Binder variants against a Streptomyces anti-sigma factor antagonist

The target is an anti-sigma factor antagonist from Streptomyces, or possibly one domain of it.

Target sequence: MNDIPREDRPNHLSVEPRVVDGVLVVAVEGEIDHDVKDVLSQALLFDDRAPAPPRIVADLSGVSFMDSSGVNVFVTAHRRVSGAQGWLRIAGAQESVVRLLRLVGIDEIISCHATVQEALNA

Starting minibinder: RRRRFRRPFTRREVRRIQRMARRYVRWLARGGEPSDVPLSPEEFDEPPSPEFMDDLLQAAIENQ

The two are predicted to dock like this:
């Protein structure tokens, strides 16, 4: 019985959350695919018991690749945050990721900004 | 049953892929389940899956 799945935690995506003026800024680095979708999804969670609406910026400046797994994560996070009267914004997406976001229409649902500072001031 | 090509699609096929992808995103944004997305199966030999959608999206991006 050597049916052990791959490693317990994938290594090709890292997330670094930080708070800037009450906004959760999640810096994402690496490749967003099926293997790491849960890491990304968990980084975009918020405490729905908190009194203030969630405000999240996903900083994608370090993301070199994203597939439909990333699309699913962002759409789901957007629904959850919006349901709590908050917002989710994307910042710093590289050219290939920008093309994907535009192709699938995420930019019509989730505002996309060139920099984190612009996303914070939107 | 034929193996899928990894080759780029025509411009017409890319536009169709984009419409499907936008329908999928809007469906999910409205709370729809991925398995129930209203995509046309006659455009492809198999129902959509995360892997299939990934391949479709990347091919469309590469042929922009």
């Amino acid at each position: 019985m050597n049916d052990i799945p791959r490693e317990d935690r994938p290594n090709h995506l890292s997330v670094e959350p930080r708070v800037v003026d009450g906004v959760l800024v999640v810096a994402v680095e690496g490749e967003i695919d099926h293997d790491v979708k849960d890491v990304l999804s968990q980084a975009l969670l918020f405490d729905d018991r908190a009194p203030a609406p969630p405000r999240i910026v996903a900083d994608l400046s370090g993301v070199s690749f994203m597939d439909s797994s990333g699309v699913n994560v962002f759409v789901t996070a957007h629904r959850r945050v919006s349901g709590a009267q908050g917002w989710l914004r994307i910042a710093g997406a590289q050219e290939s990721v920008v093309r994907l976001l535009r192709l699938v229409g995420i930019d019509e649902i989730i505002s996309c900004h060139a920099t984190v500072q612009e996303a914070l001031n939107a | 049953r034929r193996r899928r090509f990894r080759r780029p699609f025509t411009r017409r096929e890319v536009r169709r892929i984009q419409r499907m992808a936008r329908r999928y995103v809007r469906w999910l944004a409205r709370g729809g389940e991925p398995s129930d997305v209203p995509l046309s199966p006659e455009e492809f030999d198999e129902p959509p899956s995360p892997e299939f959608m990934d391949d479709l999206l990347q091919a469309a991006i590469e042929n922009q």

All structures and effects on binding described here are computed, and none has been checked by experiment.

The first variant is G31S+I61E. Binder G31 lies in a loop that grazes target R79, while I61, in helix 2, rests against target L100. The variant ranks worse than the start, which remains the running best. No reliable bound arrangement emerges. A charge beside the nonpolar L100 is a plausible cost, though the lost glycine may also matter.

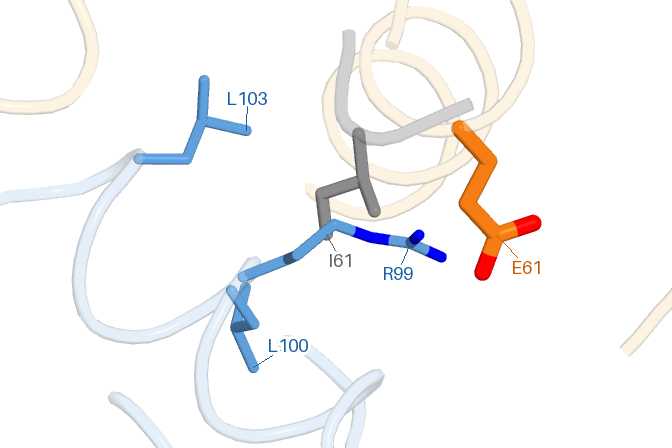
I61E is shown near target R99, L100 and L103, with the old side chain gray, the new one orange and target residues blue. Dashes in these pictures mark polar contacts in a single prediction; some don't hold up in repeat predictions, and the text doesn't count them.

D54E lengthens an acidic side chain in binder helix 2 that only just reaches target S68. Predicted affinity rises, and the variant becomes the running best. E54 lightly touches target N72 as well as S68, and binder Q58 now settles against S68. The extra methylene probably helps the carboxylate reach this polar patch.

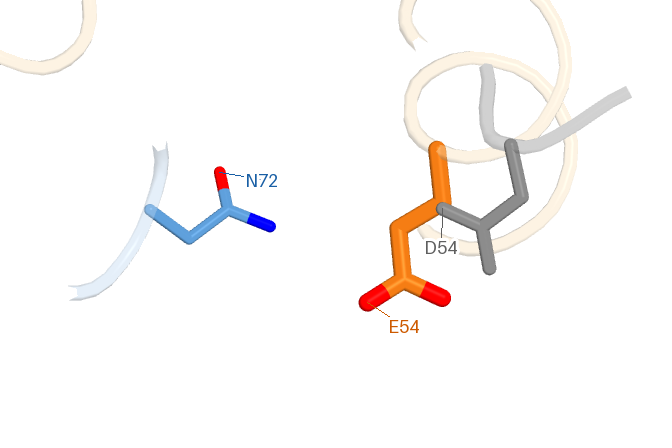
D54E is shown near target N72, with the old binder laid onto the new pose.

A29Q replaces a helix 1 alanine that sits against target I109. This edit is predicted to diminish binding sharply. Q29 still meets I109 and binder L28 gains contact with target V75, but binder R22 loses its packing against target G105. A long polar side chain likely fits poorly in this nonpolar spot and shifts the helix.

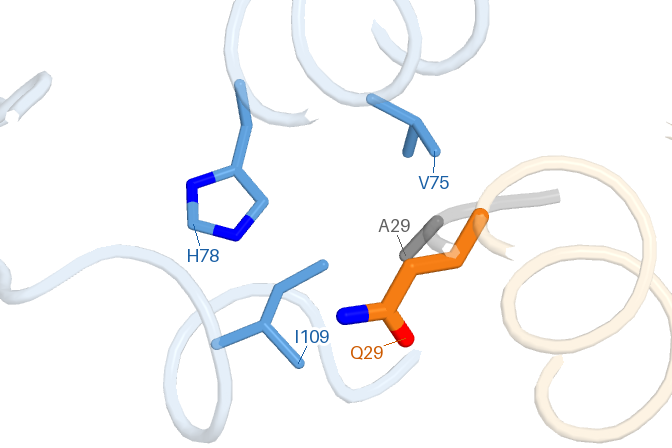
A29Q is shown with target V75, H78 and I109.

R22G+L28V alters two helix 1 residues. R22 hydrogen bonds to the backbone of target R102 and L103, lies along L103, V104 and G105, and forms a salt bridge with E108. Binder L28 makes a backbone hydrogen bond to target R79. The pair ranks far worse than the running best. G22 merely brushes target V104, and new contacts, including binder V25 and V28 against target V75, do not compensate. Losing the arginine's network is the likeliest cause, although both replacements also favor a helix less.

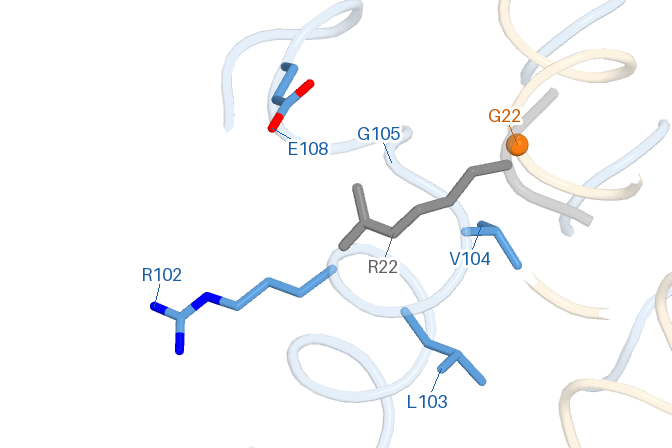
R22G is shown with target R102, L103, V104, G105 and E108.

F9L changes a binder loop residue that has no lasting contact with the target. Predicted affinity falls. L9 also stays off the target, while binder I61 gains contact with target D67 and binder Q58 stops packing against target S68. These distant shifts do not clearly explain the result.

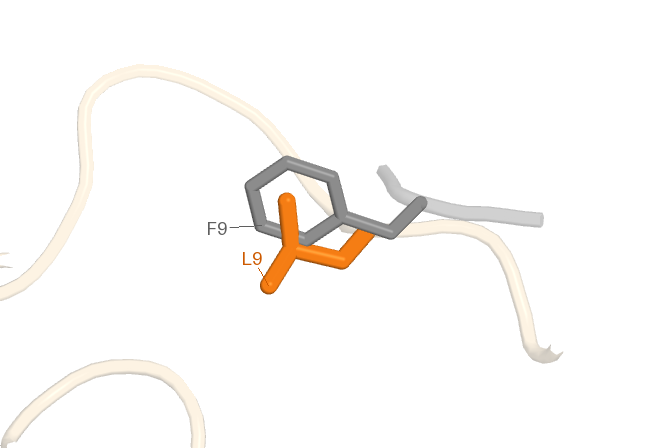
F9L is shown, with no target residue close enough to draw.

In R1M+L57S, the binder's first residue has no stable partner on the target, whereas L57 in helix 2 nestles among target S68, V71 and V104. The variant is predicted to bind much more weakly. Its placement on the target becomes uncertain, plausibly because a small polar serine cannot fill the leucine's hydrophobic site.

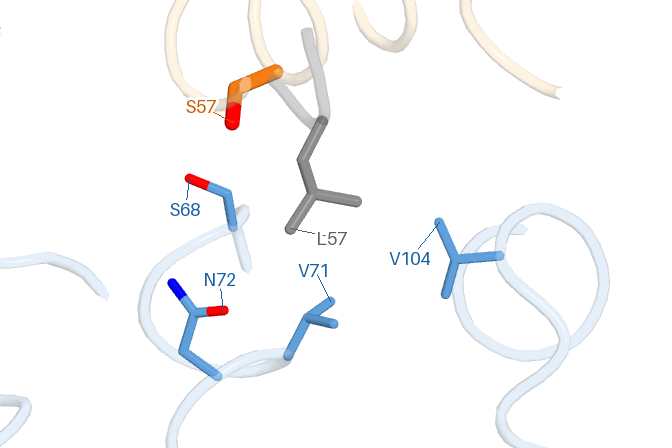
L57S is shown with target S68, V71, N72 and V104, with the variant laid onto the earlier design's pose.

L28E+A29I edits the helix 1 neighbors that provide a backbone hydrogen bond to target R79 and contact with target I109, respectively. The combination is predicted to be very harmful. No dependable complex is modeled. Isoleucine may be too bulky for the alanine's place, and glutamate may be unwelcome near target V75, but the effects cannot be separated.

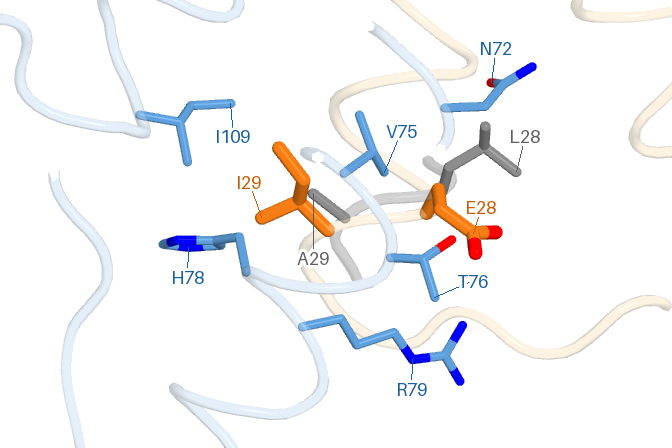
L28E+A29I is shown with target N72, V75, T76, H78, R79 and I109.

R1L+L57H returns to the binder's free first residue and to the leucine that meets target S68, V71 and V104. Predicted affinity falls steeply. Here too the binder has no well-defined position. Histidine retains bulk but is flat and polar, which suggests that size alone does not satisfy this site.

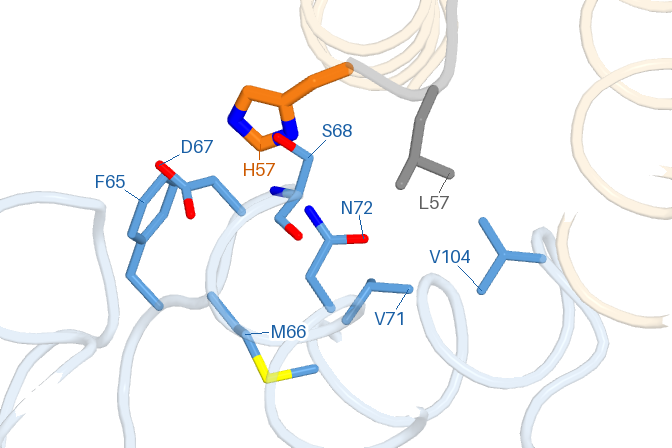
L57H is shown near target F65, M66, D67, S68, V71, N72 and V104, with the variant laid onto the earlier design's pose.

Q58N+I61Q changes helix 2, where Q58 packs against target S68 and hydrogen bonds to its side chain and backbone, and I61 touches target S68 and L100. This variant ranks far worse. Its contacts cannot be assigned with confidence. Asparagine may be too short for the same bonds, while glutamine, like glutamate earlier, puts a polar group against L100.

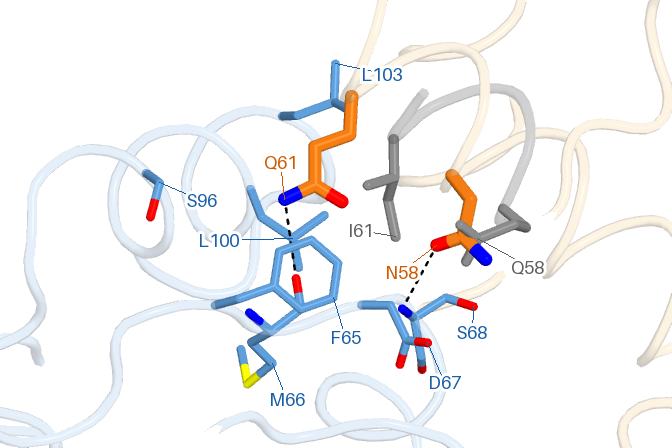
Q58N+I61Q is shown with target residues including D67, S68, L100 and L103.

Q18G+R22Y replaces helix 1 residues that both lean on target L103, with R22 also bonding to the target backbone and E108. Together the edits are predicted to diminish binding greatly. G18 loses touch with the target. Y22 lies against target V104, G105 and E108 and hydrogen bonds to E108, but lacks the backbone bonds and salt bridge. Reduced coverage of L103 and a helix loosened by glycine may add to the cost.

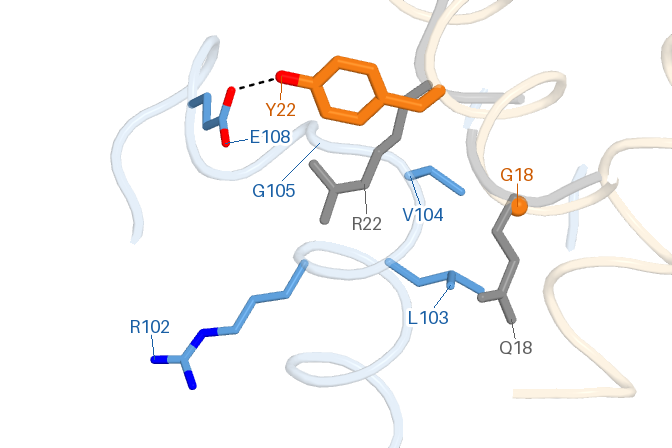
Q18G+R22Y is shown with target R102, L103, V104, G105 and E108.

L28V+A29I puts branched side chains at the helix 1 positions that meet target R79 and I109. The variant ranks far below the running best. Both new residues touch target V75, and I29 also reaches target H78 and I109, yet binder R22 loses packing against target L103, as does binder L57 against target S68. As with A29Q, added bulk may make local contacts while disturbing the wider fit.

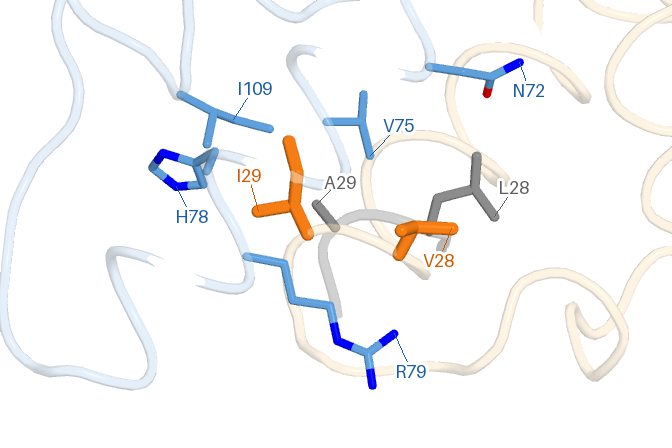
L28V+A29I is shown with target N72, V75, H78, R79 and I109.

M20V+L56V shortens one residue in each binder helix, neither in sustained contact with the target. Predicted affinity rises sharply, and both edits join D54E in the running best. The valines stay off the interface, but binder V25 now meets target I106, binder E54 hydrogen bonds to target N72, and binder I61 reaches target V104. Binder R22 gives up its bonds to target R102 and E108. Altered packing within the binder may seat the helices better, although neither edit can be credited alone.

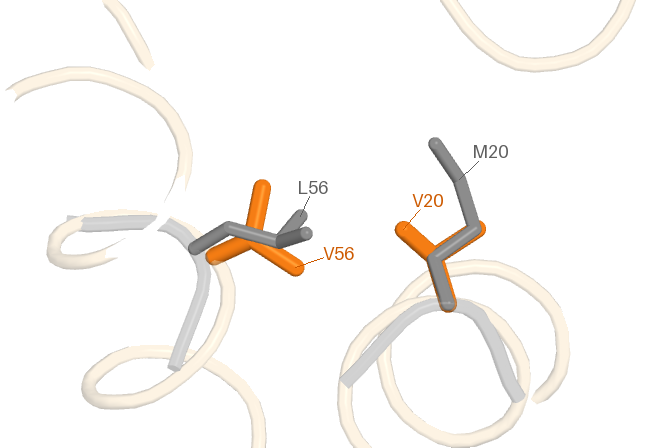
M20V+L56V is shown, with no target residue near enough to draw.

Q18H+E54Q changes the helix 1 residue resting on target L103 and the helix 2 residue bonded to target N72. The pair is predicted to be harmless but brings no gain, so it is not kept. H18 maintains the L103 contact, and Q54 hydrogen bonds to target S68 and N72. Reach and hydrogen bonding thus seem more important than charge at binder position 54.

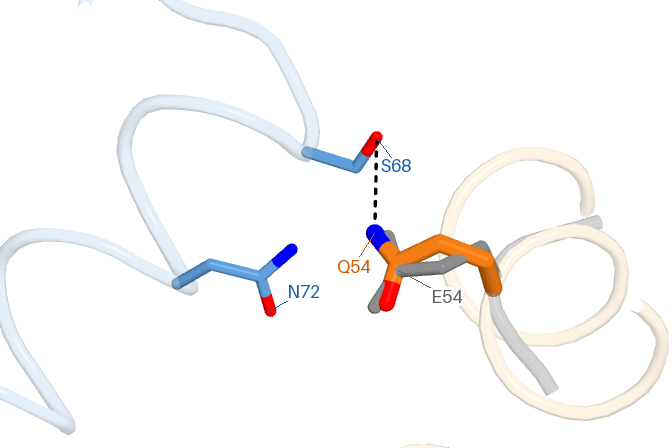
E54Q is shown with target S68 and N72.

F9L is now applied to the running best that carries both valines, where the loop phenylalanine still has no regular target partner. Predicted affinity is essentially unchanged, and the edit is not retained. L9 adds no contact. The contrast with its earlier result suggests that its effect depends on the rest of the binder.

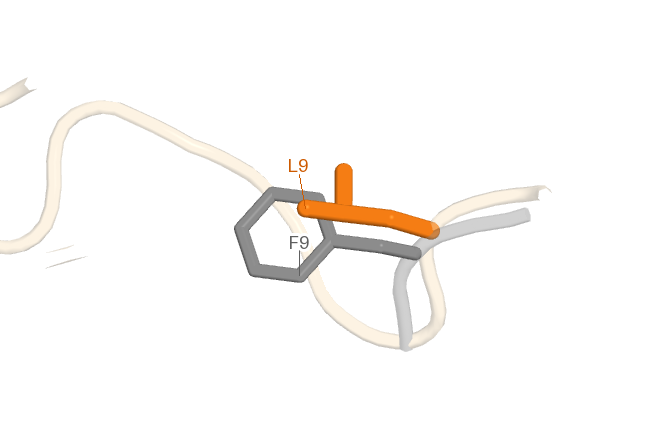
F9L is shown, with no target residue within drawing range.

R6T removes a positive charge from a binder loop position that does not consistently touch the target. The variant ranks about level with the running best, which stays in place. T6 makes no lasting contact either, so the arginine appears dispensable.

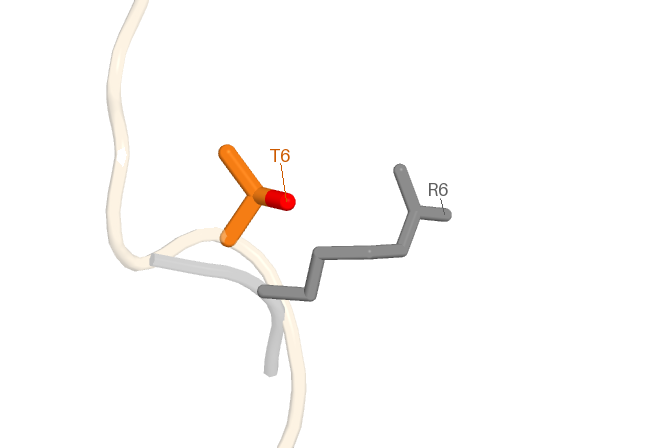
R6T is shown, with no target residue close enough to include.

G31E+Q64H edits two binder loop residues, the glycine that skims target R79 and the terminal glutamine that lies against target L103. The variant is predicted to bind far more weakly. E31 makes a backbone hydrogen bond to R79, H64 keeps the L103 contact, and binder R22 regains its bonds to target R102 and E108. However, the contacts that binder V25, E54 and I61 gained with M20V+L56V disappear. Replacing glycine may strain the loop and undo that seating, though histidine could contribute.

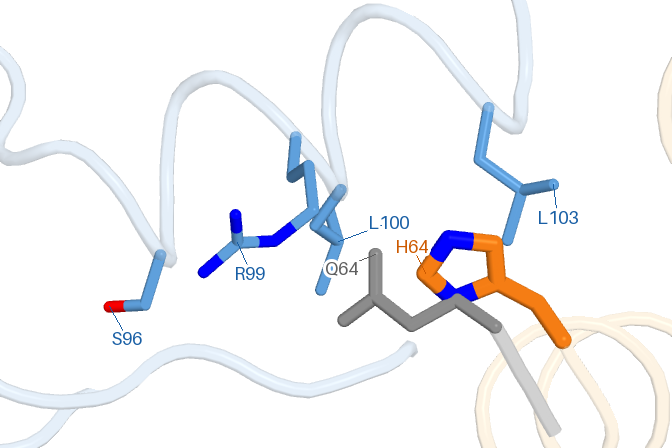
Q64H is shown with target S96, R99, L100 and L103.

G31W+L57Y places aromatic residues at the loop position beside target R79 and the helix 2 position among target S68, V71 and V104. Predicted affinity falls a long way. No trustworthy binding mode is found. Tyrosine may be too large and polar for the leucine's site, and tryptophan may hinder a turn that glycine allows.

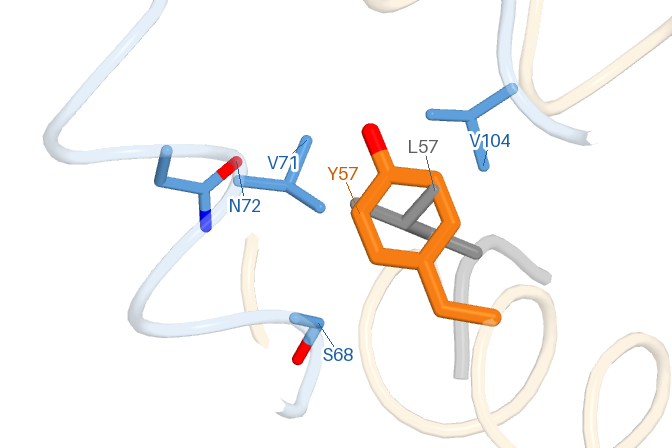
L57Y is shown with target S68, V71, N72 and V104.

R4Y+F9L changes two residues in the binder's N-terminal loop, both without persistent target contacts. The pair is predicted to boost binding and is carried into the running best. Neither new residue engages the target, while binder V25 loses contact with target V104 and binder Q58 loses its hydrogen bonds to target S68, so the contacts do not explain the gain. Since F9L alone is neutral on this background, R4Y seems responsible, by itself or together with L9.

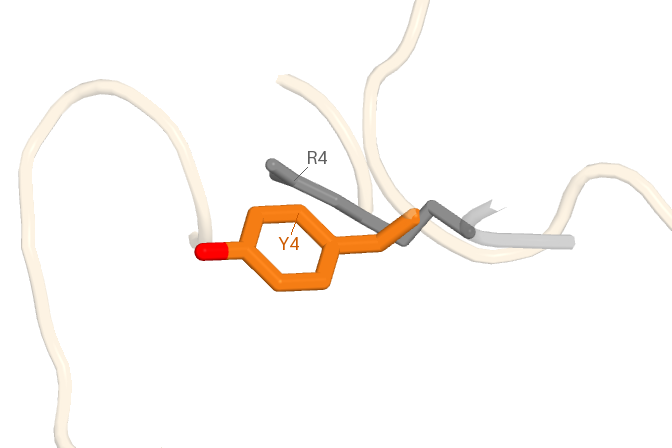
R4Y is shown, with no target residue near enough to appear.

P8R+S49T alters two more binder loop residues that lack a stable target partner. This variant ranks worse and is not kept. The new side chains remain off the interface, and binder Q58 recovers a hydrogen bond to target S68. The contacts offer no explanation, though a change in loop shape is possible.

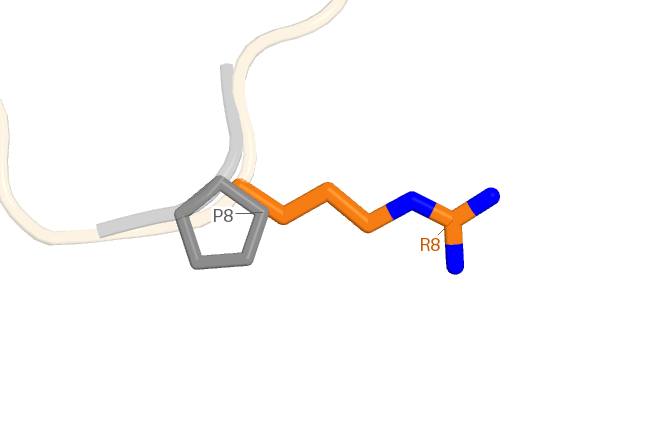
P8R is shown, with no target residue close enough to draw.

The best design overall is R4Y+F9L+M20V+D54E+L56V. It ranks far better than the start, and its interface is modeled with confidence.

Final minibinder: RRRYFRRPLTRREVRRIQRVARRYVRWLARGGEPSDVPLSPEEFDEPPSPEFMEDVLQAAIENQ

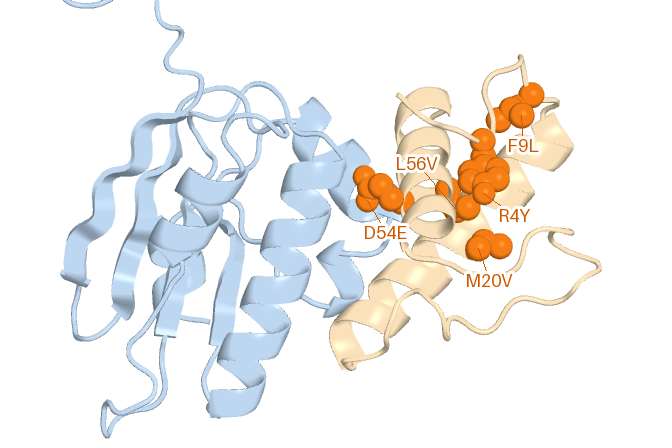
The final complex is shown with the target pale blue, the binder pale orange and the side chains that differ from the start as orange spheres.

The predictions favor a binder that covers this target's nonpolar surface with closely fitting aliphatic side chains. In helix 2, L57 sits among target S68, V71 and V104, and I61 against target S68, L100 and V104. In helix 1, V25 meets target I106 and the small A29 meets target I109. Polar binder residues complete the interface: R22 lies along target L103 and V104 and bonds to the L103 backbone, while Q18 and Q64 also cover L103. Binder position 54 is best served by a side chain long enough to hydrogen bond to target S68 and N72, apparently either glutamate or glutamine. The salt bridge to target E108 and the hydrogen bonds from binder Q58 seem optional, since the best design lacks them. Away from the interface, the predictions favor V20 with V56, and Y4 with L9.

They disfavor enlarging binder A29, placing polar or aromatic residues at 57, making 61 polar, and replacing R22 or G31. Only the A29 warning rests on a single edit, with the others inferred from pairs. Extra local contacts are a poor guide to predicted affinity here, and the modeled fit of both helices appears to matter more.